# Side-chain swaps in a nanobody against a bacterial DUF6922 protein

A tryptophan on a helix marked the site on the target, a bacterial DUF6922 domain-containing protein. Around it lay arginines, a lysine and a patch of phenylalanine and leucine. The binder was a nanobody, altered by swaps that a script chose, and each mutant was compared with its parent, the best design up to that point. All structures and effects on binding were computed from a model's assessment of the interface, and none was measured.

Target sequence: MRKNKLPEFLKKYFWDVDFEKIDEEKGALFIIHRFLDRGNDKAIRWMWRTYSKNLISEVITKRRGFSPKTANFWADLLNIDKRKVVCLQTPYLKMRQMHWPY

Starting nanobody: EVQLVESGGGVVQPGGSLRLSCAASGSTSDVFFMAWYRQAPGKQRELVALISSNGFRYSADSVKGRFTISRVNAKDTVYLQMNSLRPEDTALYYCYMLRGGSTPNREYWGQGTLVTVSS

Backbone model:
């Protein structure tokens, strides 16, 4: 593996950016978010090997854009207080429709 | 530093049952979750079931209702109870452990135990 460059088998997850320019370290939060949302088992195991549990937990807790089902699954697996998970907060659940805030 | 030893595989008729066990040796203080994976000939390895350190359980849709993961004795031994077995469940079954930590997380794999479902 070349330093900070993602392995080629992950390219399919980054159709919307220039894959060759993605930096494993600088892009960590973006990469983790993508795999928690869309990764298969192989991508998620790569994520586990590459990033700490704490960094992965931060993404689930603080970022928007996860469905309630996805957020709930990862919060259970990571043993995260669901009251701290943005995508599981009452205003989001009342609407039942997630709007990306950007 | 951690070794996983599976047992309980064998040959069973369709509709039968087997119980797989996985014993972990070595340091198990930071176990994030343990899981069972399987790999059939010519197929990719797939997650079957997992159990987290706090008791959260997940099973793949293909085995939901038929397979149950459980833990005994302080989280260092896990079982997979396999009921209503089908020919498509034939595979090499692997125990898996993910240890959590600050960096990096550590993965461990057993050598596998073979399950054959045939008449």
């Amino acid at each position: 593996m070349r330093k900070n460059k993602l392995p080629e088998f992950l390219k399919k997850y980054f159709w919307d950016v220039d894959f060759e320019k993605i930096d494993e370290e600088k892009g960590a939060l973006f990469i983790i978010h993508r795999f928690l949302d869309r990764g298969n088992d192989k991508a998620i195991r790569w994520m586990w090997r590459t990033y700490s549990k704490n960094l992965i937990s931060e993404v689930i807790t603080k970022r928007r854009g996860f469905s309630p089902k996805t957020a709930n699954f990862w919060a259970d697996l990571l043993n995260i207080d669901k009251r701290k998970v943005v995508c599981l907060q009452t205003p989001y659940l009342k609407m039942r429709q997630m709007h990306w805030p950007y | 530093e951690v070794q996983l030893v599976e047992s309980g595989g064998g040959v069973v008729q369709p509709g039968g049952s087997l119980r797989l066990s996985c014993a972990a040796s070595g340091s198990t203080s930071d176990v994030f979750f343990m899981a069972w994976y399987r790999q059939a000939p010519g197929k990719q390895r797939e997650l079957v079931a997992l159990i987290s350190s706090n008791g959260f359980r997940y099973s793949a849709d293909s085995v939901k209702g038929r397979f149950t993961i459980s833990r005994v004795n302080a989280k260092d031994t896990v079982y997979l109870q396999m009921n209503s077995l089908r020919p498509e469940d034939t595979a090499l079954y692997y125990c898996y452990m993910l240890r959590g930590g600050s960096t990096p997380n550590r993965e461990y794999w057993g050598q596998g135990t073979l399950v054959t479902v045939s008449s």

Residues are numbered sequentially along each chain, not by an antibody scheme. In the starting model, F32 in the nanobody's CDR1 loop lay against target W48, K53, L77 and L78, and its neighbor F33 met L77. In CDR2, L50, F56 and Y58 together covered target F73, D76 and L77, while N54 hydrogen-bonded to target N79.

From CDR3, L98 and N105 rested on target W48, Y96 lay against target R45, and E107 formed salt bridges with target R45 and R49. The framework joined in too, with Y37 hydrogen-bonded to target D41 and W109 against target R45.

## D to N at position 30 and P to R at position 104

The mutant with D to N at position 30 and P to R at position 104 was predicted to bind more tightly than the starting nanobody. Binder P104 had only grazed target R49, whereas R104 hydrogen-bonded to its backbone. Position 30 had no lasting contact before or after.

Elsewhere, binder F32 left target L78, and binder N105 stopped packing against target W48. The new hydrogen bond may have outweighed those losses, but neither swap was tested alone. Both were carried forward.

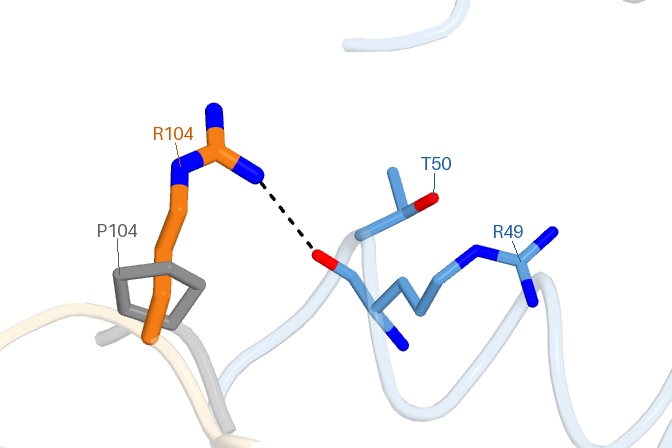
P to R at position 104 beside target R49 and T50, with the old side chain in gray, the new one in orange and the target's residues in blue. Dashes in these pictures mark polar contacts in a single prediction; the text counts only contacts that most of the models share.

## F to L at position 56

Swapping F to L at position 56 was predicted to weaken binding greatly. The phenylalanine had spanned target F73, D76 and L77, while leucine reached only F73 and D76. The bond from binder R104 to target R49 also disappeared. Both side chains are hydrophobic, but a broad, flat ring probably covered this patch better than a smaller, branched group. The parent was kept.

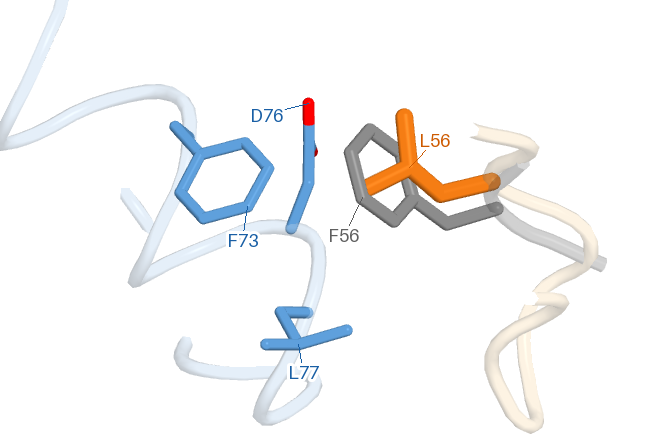
F to L at position 56, with target F73, D76 and L77.

## L to E at position 98 and N to Y at position 105

With L to E at position 98 and N to Y at position 105, the mutant scored far below the parent and was dropped. Binder L98 had rested on target W48, and binder N105 had hydrogen-bonded to the backbone of target W48 and Y51.

The mutant could not be placed reliably, so its contacts were unknown. A carboxylate is a poor replacement for leucine against a tryptophan, and tyrosine cannot reproduce the bonding geometry of an amide, so either swap could have been responsible.

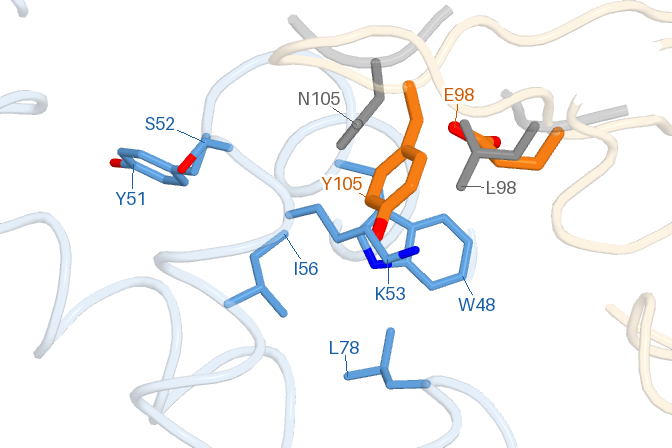
L to E at position 98 and N to Y at position 105, with target residues including W48, Y51 and K53.

## E to K at position 107

A swap of E to K at position 107 was predicted to destabilize the complex severely. In the parent, the glutamate lay along target R49 and formed a salt bridge with it. No dependable arrangement emerged for the mutant. Lysine would have brought a positive charge up to an arginine, plausibly turning attraction into repulsion, and E107 stayed.

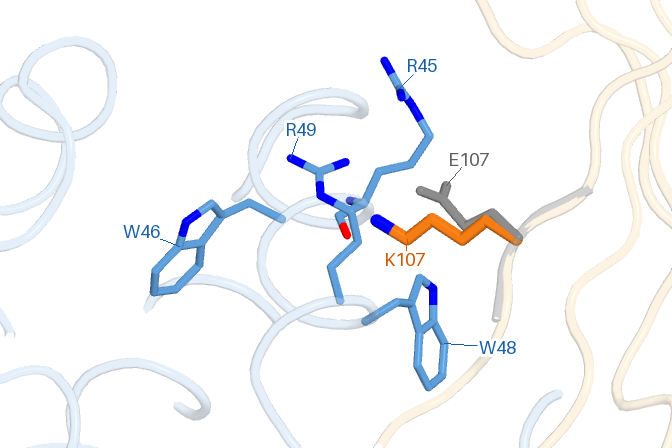
E to K at position 107, overlaid on the parent's pose near target R45, W46, W48 and R49.

## F to D at position 33, Y to F at position 96 and R to W at position 104

Together, F to D at position 33, Y to F at position 96 and R to W at position 104 were expected to hurt binding badly. In the parent, F33 touched target W48 and L77, Y96 lay against target R45, and R104 bonded to the backbone of target R49.

The mutant's placement was uncertain. An aspartate facing hydrophobic residues was a reasonable suspect, but its effect could not be separated from the others. None of the swaps was kept.

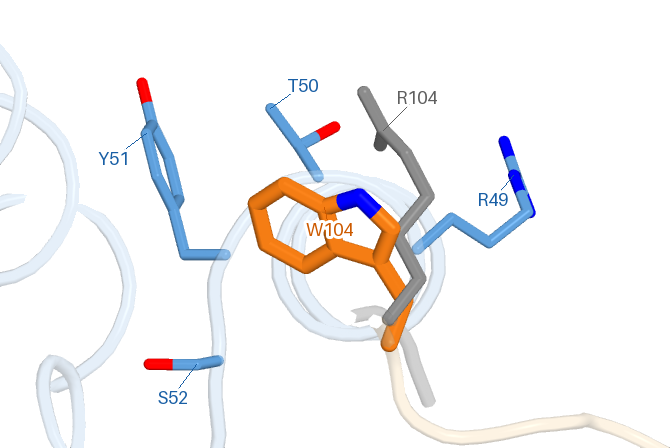
R to W at position 104, overlaid on the parent's pose near target R49, T50, Y51 and S52.

## L to Q at position 50

The mutant carrying L to Q at position 50 was predicted to bind much more weakly and was set aside. Glutamine touched target L77 just as leucine had, and binder S52 gained a contact there, so the contacts alone did not explain the result. One possibility is that the polar amide gave up water beside L77 without finding a hydrogen-bond partner in return.

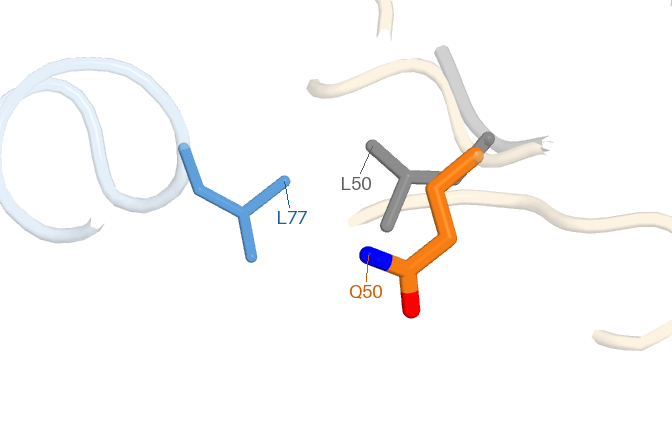
L to Q at position 50, next to target L77.

## F to K at position 33

F to K at position 33 scored far below the parent. The ring had lain against target W48 and L77, and the lysine mutant had no trustworthy pose. Because this swap came alone, it gave more direct evidence than the earlier aspartate that a charged side chain probably suited this hydrophobic spot poorly. Binder F33 was retained.

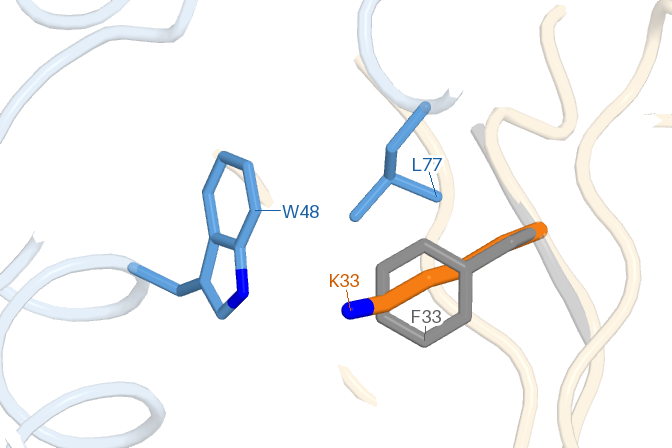
F to K at position 33, overlaid on the parent's pose with target W48 and L77.

## N to S at position 54, Y to F at position 58 and T to V at position 103

Combining N to S at position 54, Y to F at position 58 and T to V at position 103 was predicted to strengthen binding. Binder S54 stayed against target N79 but lacked the hydrogen bond that asparagine had made. Binder F58 kept the ring contact with target F73, and position 103 had no persistent contact in either form.

These contacts offered no clear reason for the gain, though they showed that a design could lose a hydrogen bond and still score higher. This mutant became the parent.

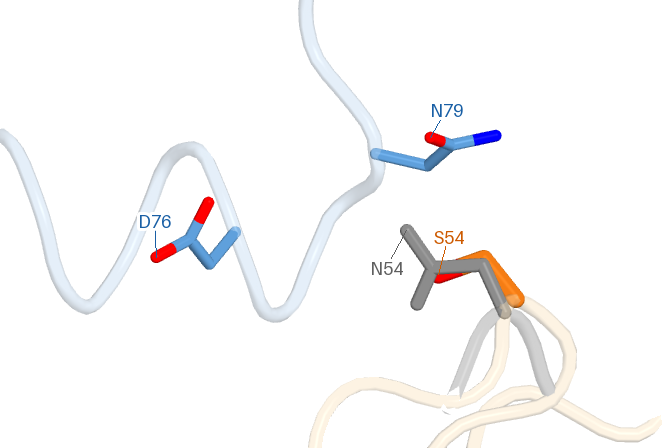
N to S at position 54, near target D76 and N79.

## L to V at position 98 and N to Y at position 105

The pairing of L to V at position 98 with N to Y at position 105 was predicted to destabilize the complex greatly. The shorter valine only brushed target W48. Tyrosine gave up the backbone hydrogen bonds to target W48 and Y51 and instead lay against W48, K53 and I56.

Nearby, the backbones of binder G101 and V103 bonded to target K53, and V103 met target S52, while binder S54 left target N79. The added contacts apparently could not make up for the original fit around the tryptophan. Both swaps were discarded.

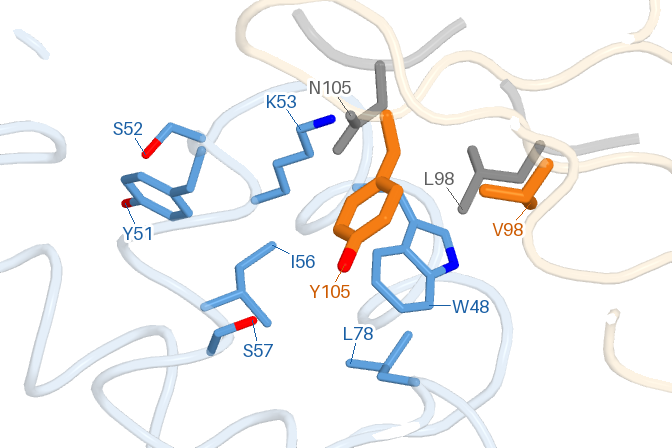
L to V at position 98 and N to Y at position 105, with target residues including W48, Y51, K53 and I56.

## R to T at position 57

With R to T at position 57, the mutant scored about level with the parent. Neither side chain made lasting contact with the target, although the binder residues on either side did. That fitted a side chain directed away from the interface, and R57 remained.

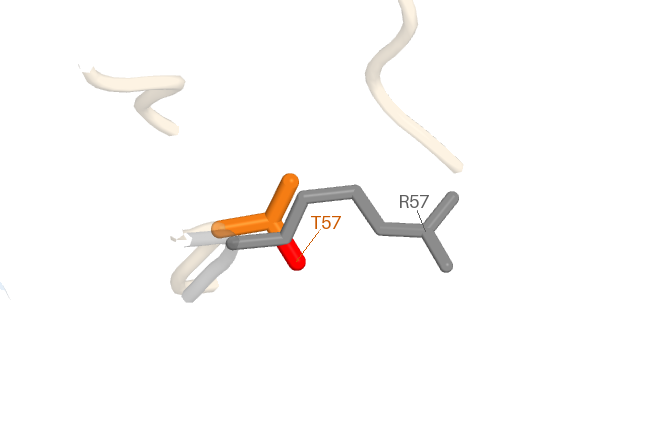
R to T at position 57, with no target residue near enough to draw.

## F to K at position 56 and L to W at position 98

A mutant with F to K at position 56 and L to W at position 98 was predicted to bind far more weakly. The parent's F56 had covered target F73, D76 and L77, and its L98 had met target W48. The mutant could not be positioned with confidence. Lysine may have covered the patch poorly, and the bulky tryptophan may have crowded the target's own. Neither swap was adopted.

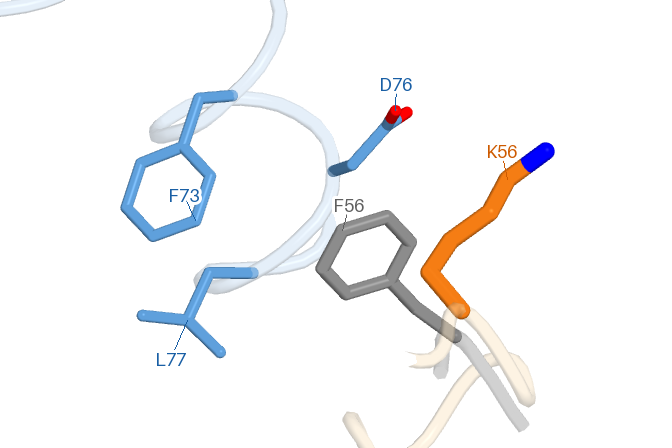
F to K at position 56, with target F73, D76 and L77.

## N to D at position 105

Changing N to D at position 105 was expected to hurt binding severely. Asparagine's hydrogen bonds to the backbone of target W48 and Y51 were gone, and the nanobody took a different pose, with a backbone hydrogen bond from D105 to target K69.

Asparagine and aspartate are nearly the same shape, but only the amide normally donates hydrogen bonds. That suggested the target backbone needed a well-placed donor here, and the parent kept N105.

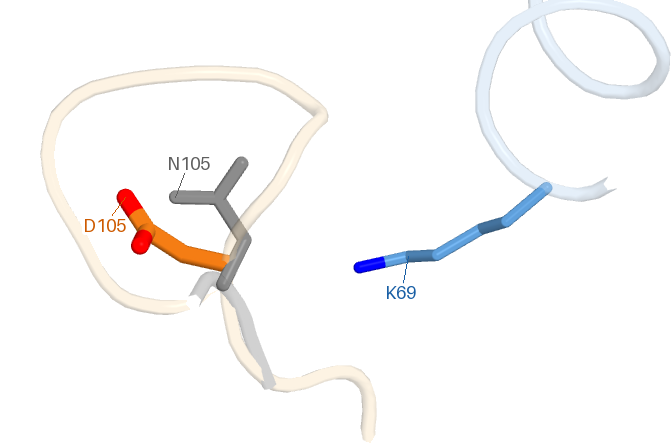
N to D at position 105 near target K69, with the parent laid onto the mutant's pose.

## F to K at position 56

On its own, F to K at position 56 was predicted to weaken binding and was not kept. Lysine still touched target D76 but lost F73 and L77, so an acidic neighbor apparently did not repay the missing hydrophobic cover. Binder S52 picked up target L77, and binder S54 left target N79.

The drop was smaller than when the same parent also received tryptophan at position 98, which implied that the tryptophan had added to the damage.

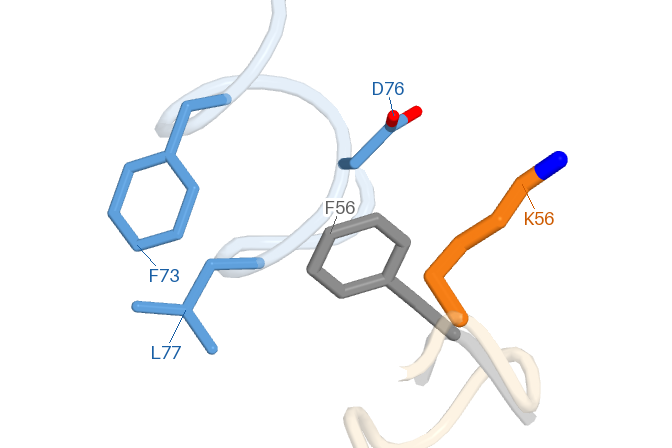
F to K at position 56, beside target F73, D76 and L77.

## F to Q at position 32, S to H at position 54 and R to E at position 104

The mutant with F to Q at position 32, S to H at position 54 and R to E at position 104 scored far below the parent. Beforehand, binder F32 had rested on target K53 and binder S54 on target N79, while binder R104 only skimmed target R49. With no reliable pose afterward, the loss could not be traced to any one swap, and all were dropped.

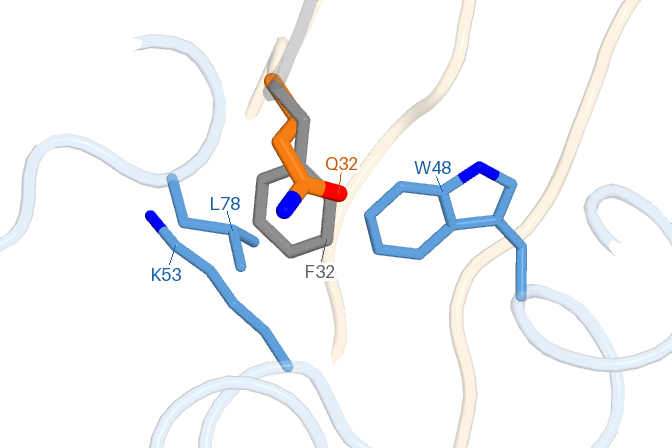
F to Q at position 32, overlaid on the parent's pose with target W48, K53 and L78.

## F to I at position 32

Swapping F to I at position 32 was predicted to stabilize the complex. Isoleucine lay against target K53, as phenylalanine had. The differences appeared elsewhere, as binder S52 reached target L77 and binder N105 packed against target W48 again.

A smaller hydrophobic side chain may have suited the lysine's hydrocarbon stem while letting the neighboring loops settle closer. The swap was carried forward.

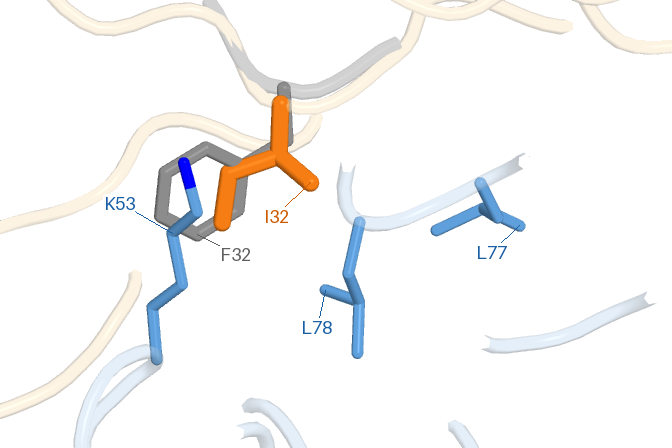
F to I at position 32, with target K53, L77 and L78.

## F to L at position 56, alongside I32

Repeated in the new parent, F to L at position 56 was expected to hurt binding. This time leucine kept the ring's contacts with target F73, D76 and L77. Binder S54 gained a hydrogen bond to the backbone of target D76, and binder E107 lost its salt bridge to target R45.

Leucine had now scored lower with or without reaching L77, which pointed to the ring's size or shape as the likelier advantage. F56 stayed.

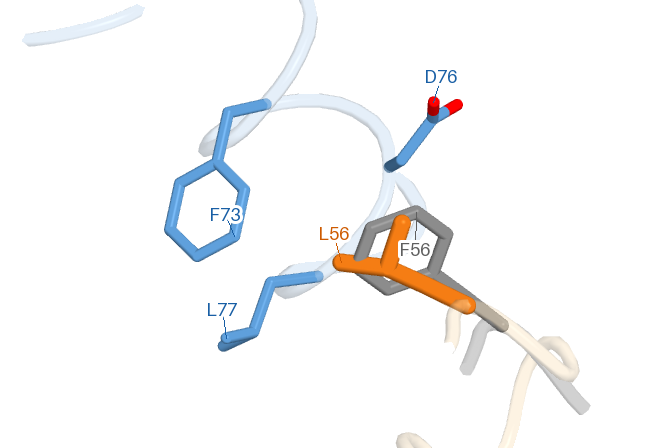
F to L at position 56, beside target F73, D76 and L77.

## F to Y at position 58

Reverting F to Y at position 58 left predicted binding essentially unchanged. Either ring lay against target F73, so the hydroxyl seemed to matter little. This also hinted that the earlier gain owed more to position 54 or 103, although the parent had changed since then. F58 was retained.

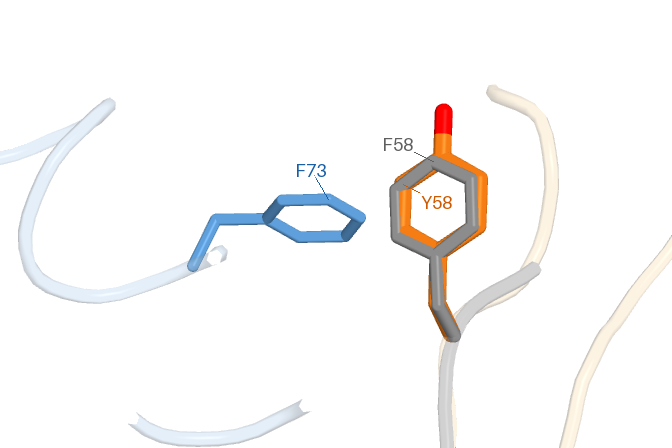
F to Y at position 58, next to target F73.

## S to R at position 54 and F to Y at position 56

With S to R at position 54 and F to Y at position 56, the nanobody was predicted to bind more weakly. Its R54 still touched target N79, and its Y56 still covered target F73, D76 and L77, so the contacts left the drop unexplained. The long charged arginine, the added hydroxyl or both could have been responsible. The parent was kept.

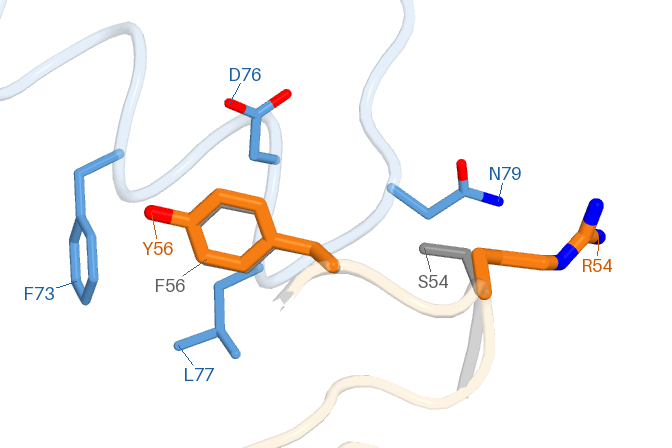
S to R at position 54 and F to Y at position 56, with target F73, D76, L77 and N79.

## The resulting nanobody

The best design was the one that gained F to I at position 32. It also carried D to N at position 30, N to S at position 54, Y to F at position 58, T to V at position 103 and P to R at position 104. It scored far above the starting nanobody, and its interface was predicted with confidence.

Final nanobody: EVQLVESGGGVVQPGGSLRLSCAASGSTSNVIFMAWYRQAPGKQRELVALISSSGFRFSADSVKGRFTISRVNAKDTVYLQMNSLRPEDTALYYCYMLRGGSVRNREYWGQGTLVTVSS

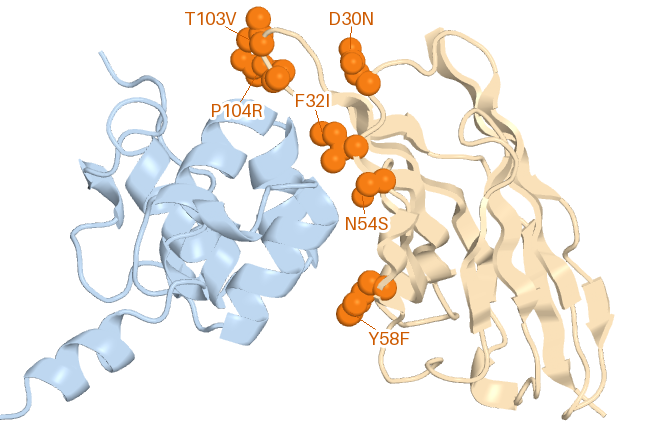
The whole final complex, with the target in pale blue, the binder in pale orange and the side chains that differ from the start as orange spheres.

## What this target wants from a binder

The predictions favored hydrophobic cover over target W48, F73 and L77. On the binder, that meant phenylalanine at positions 33 and 56, leucine at 50 and probably at 98, and either phenylalanine or tyrosine at 58. At position 32, against target K53, isoleucine was preferred to phenylalanine.

They also favored specific polar partners: asparagine at binder position 105 for the backbone of target W48 and Y51, and glutamate at 107 for target R45 and R49. Binder Y37, Y96 and W109 completed the interface at target D41 and R45, though none was varied alone. Binder S54 and R104 arrived in favorable combinations, so their individual worth stayed uncertain.

The swaps to avoid, by these predictions, were those that put a charge or an amide in place of the hydrophobic cover, removed the ring at binder position 56, replaced the amide at 105 or reversed the charge at 107. Even a similar shape or additional contacts did not compensate when the chemistry appeared mismatched.